# Antibody variants against an ASCH domain-containing protein

The target was an ASCH domain-containing protein: MPCNILLISIKPEYANKIFEEQTKQVELRRVRTRVKTGDIVIVYASSPKKTFLGFFEVNFVVEKKASKNGLKEFWEQVKDHAGIKRKDFYKYYEGASVAVGIFFINAKKFENPIELHRLKEKISYLRPPQSYRYLNETEYKTIMLLGGENSYIMANKQTTNINY

The starting antibody Fv, with its heavy chain (HC) and light chain (LC) each numbered sequentially: VH: QVQLVQSGAEVKKPGASVKVSCKASGYLFLLDIIHWVRQAPGQGLEWMGRIKVDDGDTKYAPRLQDRVTMTRDTSTSTVYMELSSLRSEDTAVYYCARLPGGEGASRYWGQGTTVTVSS VL: DVVMTQSPLSLPVTLGQPASISCKSSQSVLLSDGDSLLNWFQQRPGQSPRRLIYEASDRDSGVPDRFSGSGSGTDFTLKISRVEAEDVGVYYCMQSLGGKATFGQGTRLEIK

Structure prediction before any mutation:
């Protein structure tokens, strides 16, 4: 049961809804993804924040056709958990062919949120993605260590054998 | 579409404990954050605490944290609030609720559970 | 521990007239993105509370447009442009910063 470790870029207002307001438990996308159940996702709040805020675990993924009826059904599935207003939801999906909901659990804000420039002092090649990407072991360990989550690394479902 | 259905009224003596249940129906119980709010007769609303269903994480009002325990059972879609060392001032209606998020977030309240503490 | 203070606590209003309720927090409830985590609830006699306004000014679905919220940071107002008989009840503000919640004392709205 190994999981992947991902880094996802989210606008600061929606990242706040995950970690500060705690009103968002589904991330909306308008393209298909390869994200799957059990993946660990580190959240980077994009400009102007430029900060690694925390992480969550993927619970399940829903995919709908972005037709009028498909979006209506999808809105009913996500409206309580998406942290988005109805008008912004429909605006986001204008012109889309697919609607994807990444439902997540166990969201946790880092004890020490990490500014991008500080992380680059440790990993000079690191670049946040436009949307999302997989992390290598060095990136994951460094981010979790700097974020103050050493105990979570050890408990992370045995997907990696990480020593400090 | 989500309903929160609470257990029935209770009469307790001072010093006893009460455990109120709140059964959720509907989609995605594991994603819910359930709050408990009480209202003494003729008084306003008092927040008691909340539980995150996914990991069981709790936060309690400071005035109650020594006496309140919130738990959940994901197999029965139920959360519980237990208040110990009851006093007459604990006489109230106890609500479970999904409290606020954005426009689409649930704002459902349970029907309330009357707890009466009398000697 | 954030304290929420409402005024007035009792608000008799003539049917069809406007009503205004103030809510002040002891600390800012403003997030860095400009949203204020301030909600307004209505409790009609014998009923559970229901939310009217979230994020200081956004109406929930099904809430009549005669209800409006305004304010930011520490000072907030709920307005009813034309009070109707069904508006009788107690109105509460609530902040939810940090995953906790705090209610104001409530404002009892009555038809004069």
């Amino acid at each position: 049961m190994p999981c992947n470790i991902l880094l996802i870029s989210i606008k600061p207002e929606y990242a706040n809804k995950i970690f500060e307001e705690q009103t968002k438990q589904v991330e909306l996308r308008r393209v298909r993804t390869r994200v799957k159940t059990g993946d660990i996702v580190i959240v980077y709040a994009s400009s102007p924040k430029k900060t690694f805020l925390g992480f969550f675990e993927v619970n399940f993924v829903v995919e709908k056709k972005a037709s009028k009826n498909g979006l209506k059904e999808f809105w009913e599935q996500v409206k309580d958990h998406a942290g988005i207003k109805r008008k912004d939801f429909y605006k986001y999906y204008e012109g889309a062919s697919v609607a994807v909901g990444i439902f997540f659990i166990n969201a946790k804000k880092f004890e020490n949120p990490i500014e991008l420039h500080r992380l680059k002092e440790k990993i000079s090649y690191l670049r946040p993605p436009q949307s999302y990407r997989y992390l290598n072991e060095t990136e994951y360990k460094t981010i979790m260590l700097l974020g103050g989550e050493n105990s979570y690394i050890m408990a992370n479902k045995q997907t990696t054998n990480i020593n400090y | 579409q989500v309903q929160l259905v609470q257990s029935g009224a209770e009469v307790k003596k001072p010093g006893a404990s009460v455990k109120v249940s709140c059964k959720a129906s509907g989609y995605l119980f594991l994603l819910d954050i359930i709050h408990w709010v009480r209202q003494a007769p003729g008084q306003g609303l008092e927040w008691m605490g909340r539980i995150k269903v996914d990991d069981g994480d709790t936060k309690y009002a400071p005035r109650l944290q020594d006496r309140v325990t919130m738990t959940r059972d994901t197999s029965t879609s139920t959360v519980y609030m237990e208040l110990s060392s009851l006093r007459s001032e604990d006489t109230a209606v106890y609500y479970c609720a999904r409290l606020p998020g954005g426009e689409g977030a649930s704002r459902y309240w349970g029907q309330g559970t009357t707890v009466t503490v009398s000697s | 521990d954030v304290v929420m203070t409402q005024s007035p606590l009792s608000l008799p209003v003539t049917l069809g007239q406007p009503a205004s309720i103030s809510c002040k927090s002891s600390q800012s409830v403003l997030l860095s993105d400009g949203d204020s985590l301030l909600n307004w609830f209505q409790q009609r006699p014998g009923q559970s509370p229901r939310r009217l306004i979230y994020e200081a000014s956004d109406r929930d679905s099904g809430v009549p447009d005669r209800f409006s919220g305004s304010g930011s940071g520490t000072d907030f107002t709920l307005k009813i442009s034309r009070v109707e008989a069904e508006d009788v009840g107690v109105y509460y503000c609530m902040q939810s910063l940090g995953g906790k919640a705090t209610f104001g004392q409530g404002t009892r709205l009555e038809i004069k």

Every structure here was modeled, so read each effect on binding as a prediction rather than a measurement.

## The heavy-chain loops

The model estimated that HC G101L, in CDR-H3, diminished binding compared with the start. HC Gly101 had only grazed target Thr23. The variant could not be placed reliably on the target, so the cause was uncertain, though the loop may have needed glycine's small size or backbone freedom.

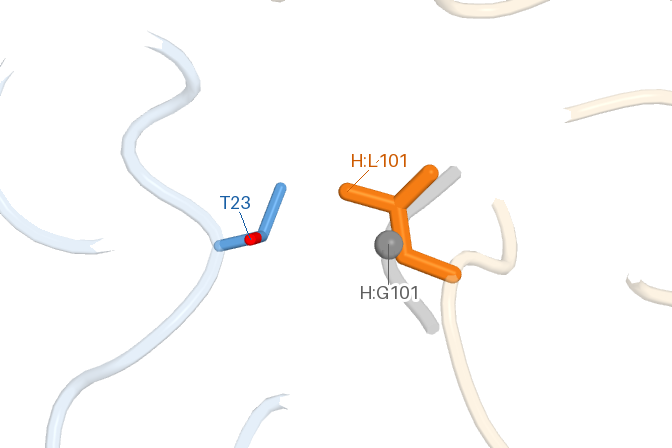
HC G101L beside target Thr23, with the old side chain in gray, the new one in orange and target residues in blue. Dashes in these pictures mark polar contacts in a single prediction; the description keeps to bonds found in a majority of the models.

Making HC L31G and HC D55G together was predicted to be unfavorable for binding. In CDR-H1, Leu31 had rested against target Gln25, His81 and Phe103, while Asp55 in CDR-H2 had just reached target Asn106. Glycine removed both side chains and may have loosened both loops. No dependable pose emerged, and this variant could not divide the blame.

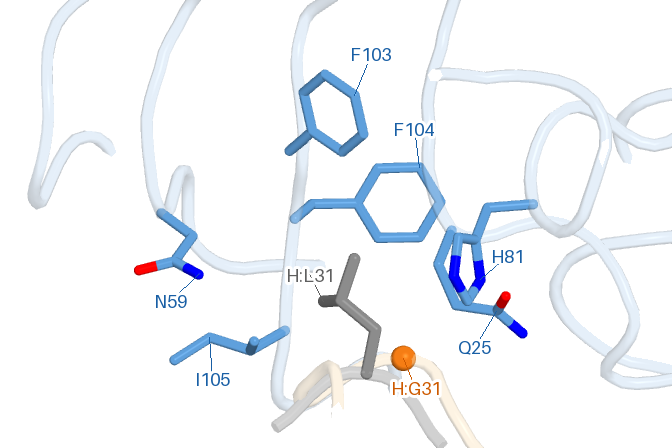
HC L31G laid onto the earlier design's pose, near target Gln25, His81 and Phe103.

## CDR-L1 beside a target helix

Given LC D33G, the antibody was expected to bind the target better. LC Asp33 had lain against target Glu13, whereas glycine made no lasting contact. Removing a carboxylate next to another plausibly eased repulsion. Elsewhere, the LC Ser32 backbone gained a hydrogen bond to target Asn16 and LC Asp58 settled against target Lys85, while the HC Ser106 backbone lost its bond to target Asp80. The change was carried forward.

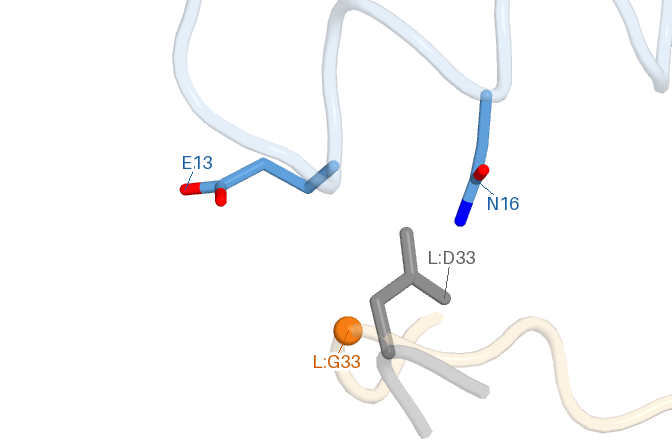
LC D33G with target Glu13 and Asn16.

## CDR-H1 and CDR-H2 along the target's strands and loops

HC D54K was likely a major setback from the best design so far. HC Asp54 had leaned on target Ile105 and hydrogen-bonded to the backbone of target Asn106. Lysine is longer, oppositely charged and unable to accept a hydrogen bond with its side chain. That probably spoiled the fit, although there was no trustworthy pose to check.

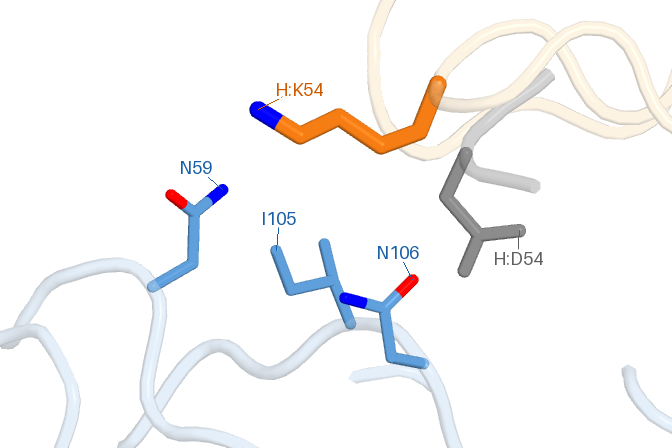
HC D54K with target Asn59, Ile105 and Asn106.

The short version for HC L31T: likely worse binding. Leucine had spanned target Gln25, His81 and Phe103, and the threonine variant gave no convincing arrangement of the complex. A shorter, more polar side chain presumably covered this partly aromatic patch less well.

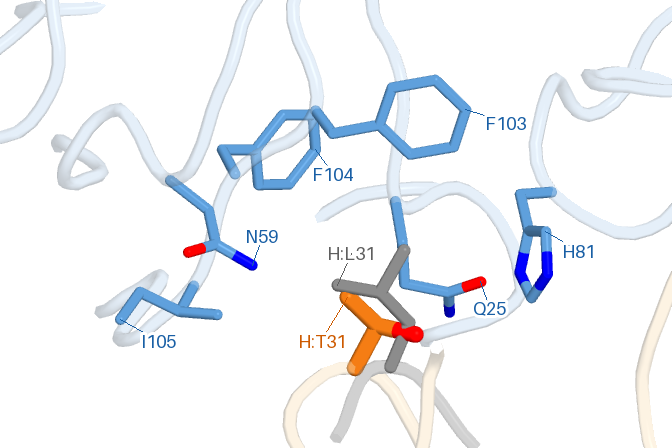
HC L31T near target Gln25, His81 and Phe103.

For HC I33V, predicted affinity improved over the best design so far. The isoleucine in CDR-H1 had pressed against target Gln22, while valine, a carbon smaller, only brushed target Gln22 and Gln25. The LC Ser32 backbone bond to target Asn16 also disappeared. These lighter contacts did not explain the gain, though relief of crowding was possible. Valine was kept alongside LC D33G.

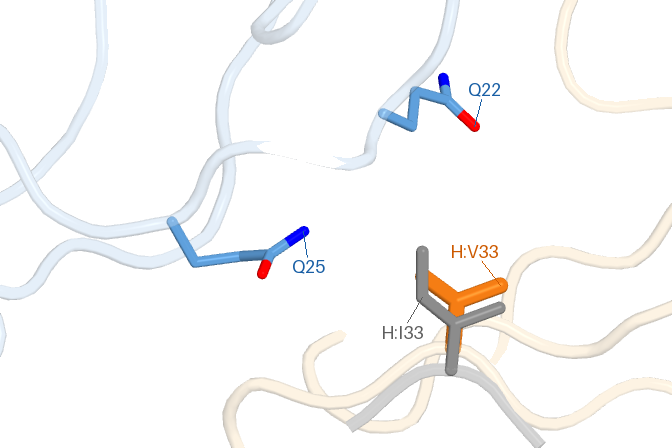
HC I33V with target Gln22 and Gln25.

By the model's estimate, HC D54Y weakened binding. Tyrosine still lay against target Ile105 but lacked aspartate's bond to the target Asn106 backbone. HC Leu30 also left target Ile105, and HC Arg50 lost its hydrogen bond to target Gln22. New contacts elsewhere, including one between the backbones of LC Gly98 and target Glu20, apparently did not compensate. Together with the lysine result, this suggested a need for a short hydrogen-bond acceptor here.

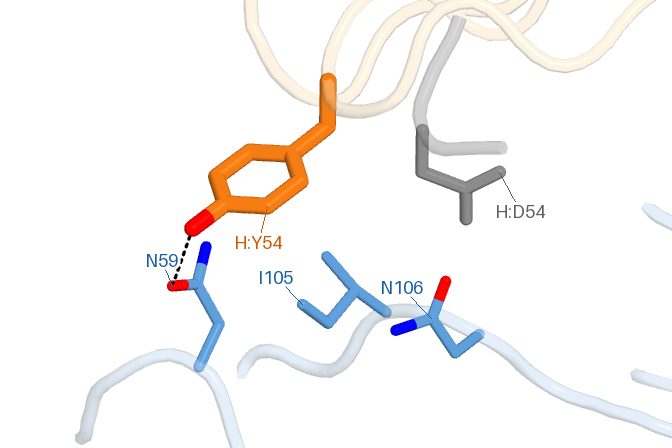
HC D54Y with target Asn59, Ile105 and Asn106.

## Around the target's aromatic residues

The computed effect of HC E103F, in CDR-H3, was unfavorable for binding. Glutamate had rested on target Trp75 and formed a salt bridge with target Arg86. Phenylalanine kept neither contact and lay against target Lys79 instead, which seemed a poor exchange for a charge pair.

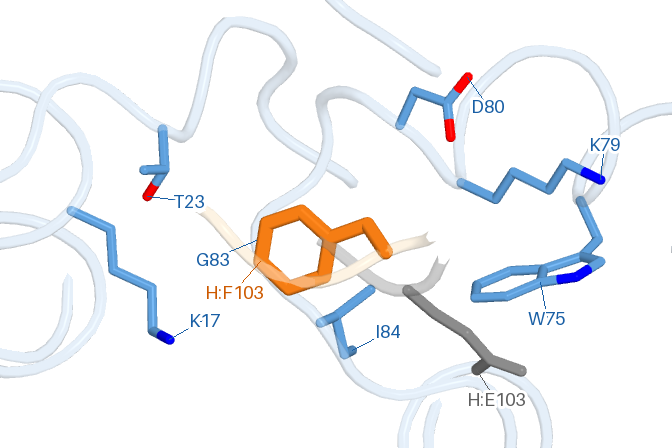
HC E103F near target Trp75, Lys79 and Asp80.

With HC L28M, the antibody was expected to bind about as well as before. Methionine met target Phe60 and Phe103 just as the CDR-H1 leucine had, suggesting that either nonpolar side chain could cover these rings. Leucine stayed.

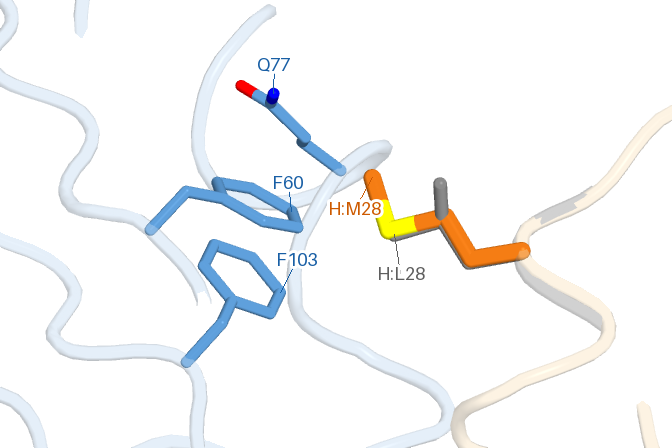
HC L28M with target Phe60, Gln77 and Phe103.

## The charged face around target Lys17 and Glu21

LC L31V, in CDR-L1, was likely an improvement. Leucine and valine both made only glancing contact with target Asn16 and Glu21, so the local contacts offered no explanation. Farther away, HC Asp32 gained a hydrogen bond to target His81 and HC Tyr108 came to rest on target Asp80. The smaller side chain may have let the Fv settle differently, and it joined the best design so far.

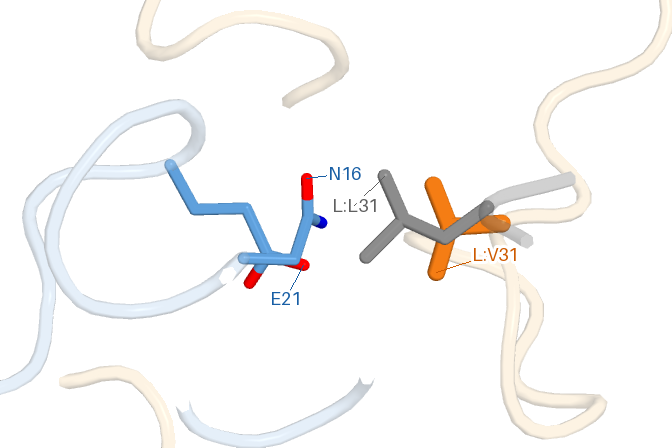
LC L31V with target Asn16 and Glu21.

In short, HC G102E likely made binding much worse. This CDR-H3 glycine had no persistent target contact. Glutamate reached target Lys17, Gly83 and Ile84 and formed a salt bridge with the lysine, but it also came close to the negative charge of target Glu21. The pose shifted, and HC Tyr108 lost its hydrogen bond and packing with target Asp80. Repulsion and displacement probably outweighed the new salt bridge.

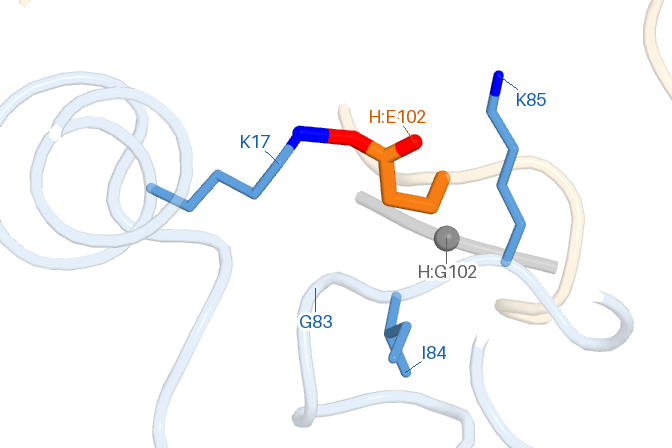
HC G102E with target Lys17, Gly83, Ile84 and Lys85.

## CDR-H2 and CDR-H3 against the target's loops

Predicted affinity with HC D55G alone fell far below that of the best design so far. Aspartate had scarcely reached target Asn106, too little contact to explain such a loss, and the variant had no reliable pose. One possibility was that HC Asp55 helped shape CDR-H2 and position neighboring Asp54, a job that flexible glycine would do poorly.

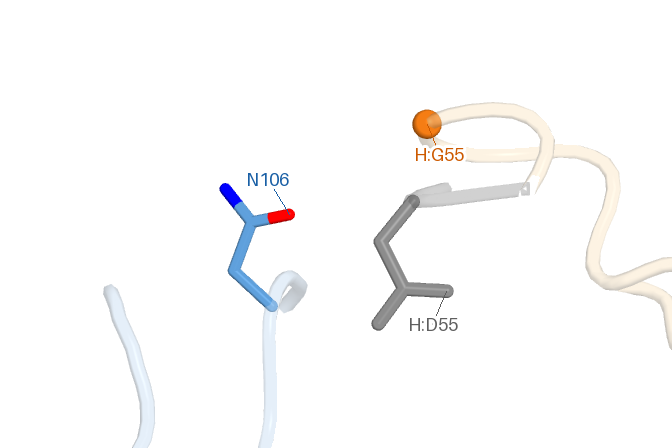
HC D55G beside target Asn106.

The model estimated that HC P100L and HC Y108N, made together in CDR-H3, boosted binding. Proline had made no consistent contact, whereas leucine nestled against target Thr23. Asparagine gave up tyrosine's hydrogen bond and packing with target Asp80, and the bond from HC Asp32 to target His81 also went. New packing or a freer backbone may have paid for those losses, but neither change was tested alone. Both were carried forward.

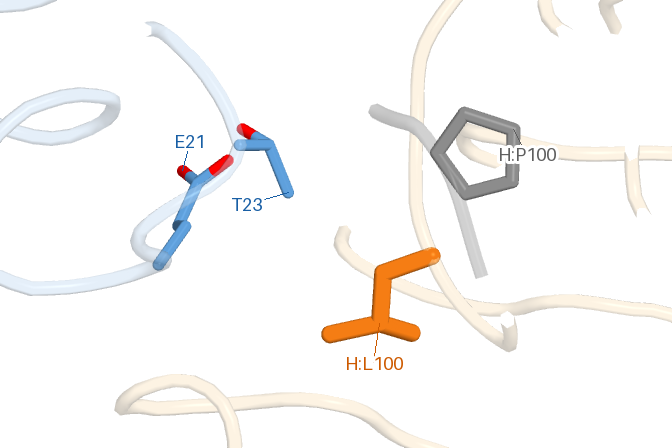
HC P100L near target Glu21 and Thr23, with the old binder laid onto the new pose.

## CDR-H1 and CDR-H3 around target Gln77 and His81

HC Y27W, in CDR-H1, came out neutral for predicted binding. Tyrosine had skimmed target Gln77, and the larger tryptophan found no stable partner. Neighboring HC Leu28 regained contact with target Phe103, which had lapsed in the meantime, but with no evident benefit. Tyrosine was retained.

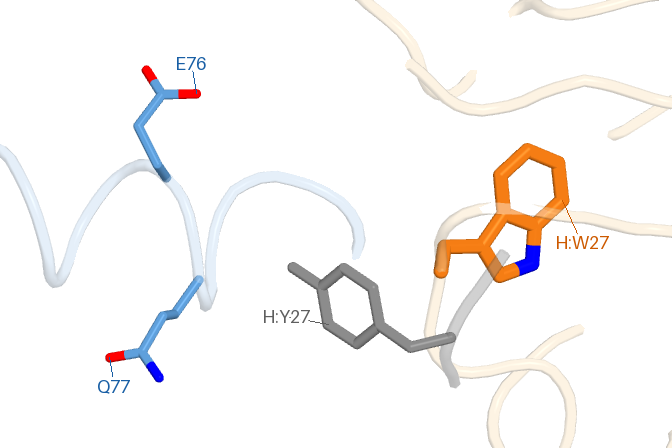
HC Y27W with target Glu76 and Gln77.

Given HC E103P, the antibody was predicted to bind much the same. In the best design so far, glutamate lay against target Arg86 and hydrogen-bonded to its backbone, while proline only grazed target Trp75 and Lys79. The contacts did not explain why this loss was tolerated when phenylalanine was not, though proline may have compensated by stiffening the loop. Glutamate stayed.

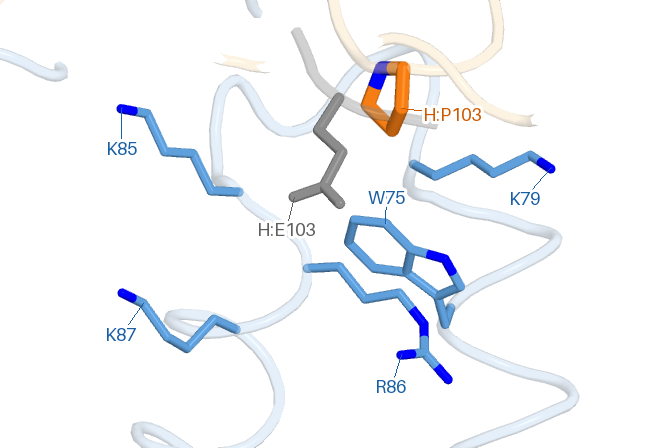
HC E103P near target Trp75, Lys79 and Arg86.

HC L31T, retried on the updated background, brought a decline in predicted affinity. This time the complex could be interpreted: threonine kept leucine's contact with target Gln25 but lost target His81 and Phe103. LC Asp35 gained a salt bridge to target Lys85, while LC Gly99 lost its backbone bond with target Glu20. The result supported the idea that this position needed leucine's nonpolar reach.

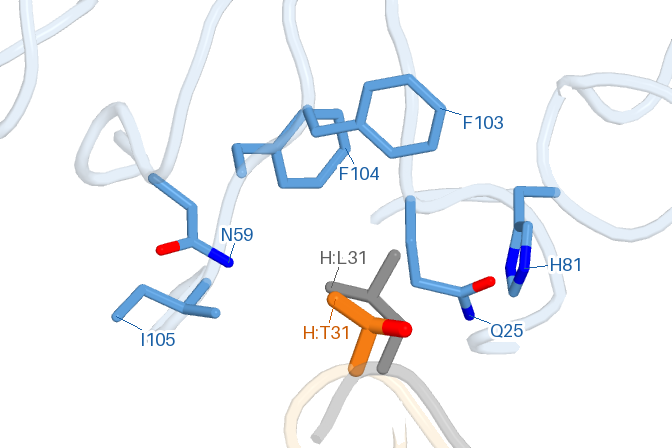
HC L31T with target Gln25, His81 and Phe103.

## What the predictions favored

The best design overall carried HC I33V, P100L and Y108N with LC L31V and D33G. It was predicted to bind far better than the start, with a confidently modeled interface.

Its sequence was: VH: QVQLVQSGAEVKKPGASVKVSCKASGYLFLLDVIHWVRQAPGQGLEWMGRIKVDDGDTKYAPRLQDRVTMTRDTSTSTVYMELSSLRSEDTAVYYCARLLGGEGASRNWGQGTTVTVSS VL: DVVMTQSPLSLPVTLGQPASISCKSSQSVLVSGGDSLLNWFQQRPGQSPRRLIYEASDRDSGVPDRFSGSGSGTDFTLKISRVEAEDVGVYYCMQSLGGKATFGQGTRLEIK

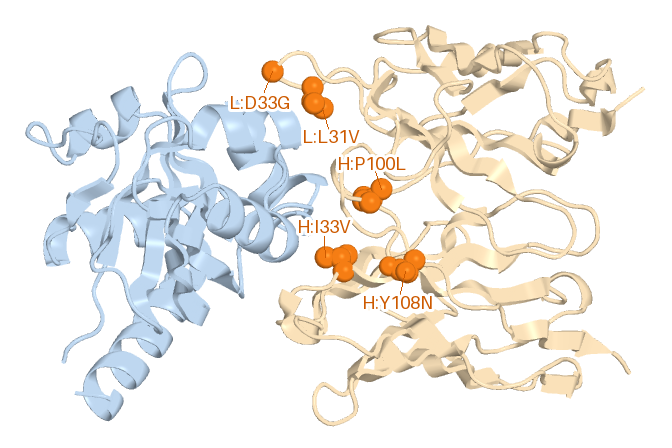
The whole final complex, with the target in pale blue, the binder in pale orange and side chains that differ from the start as orange spheres.

The predictions favored nonpolar cover over the target's strands: HC Leu28 on target Phe60, HC Leu30 on target Ile105, and HC Leu31 across target Gln25, His81 and Phe103. Methionine served equally at HC position 28. In CDR-H2, they favored aspartate at both 54 and 55, with Asp54 bonding to the target Asn106 backbone.

Charge pairs carried much of the remaining modeled interface, although these positions were never varied. HC Arg98 and Arg107 paired with target Asp80, LC Glu55 with target Lys17 and Lys85, and LC Asp58 with target Lys85. Smaller residues were preferred in several places, namely valine at HC 33 and LC 31, and glycine at LC 33. HC Leu100 against target Thr23 was favored in combination with HC Asn108.

The predictions argued against an acid facing target Glu13, shortening HC Leu31, large replacements for HC Asp54, glycine at HC 55 and phenylalanine at HC 103. They also favored leaving HC Gly101 and Gly102 small, even where a larger side chain could add a salt bridge.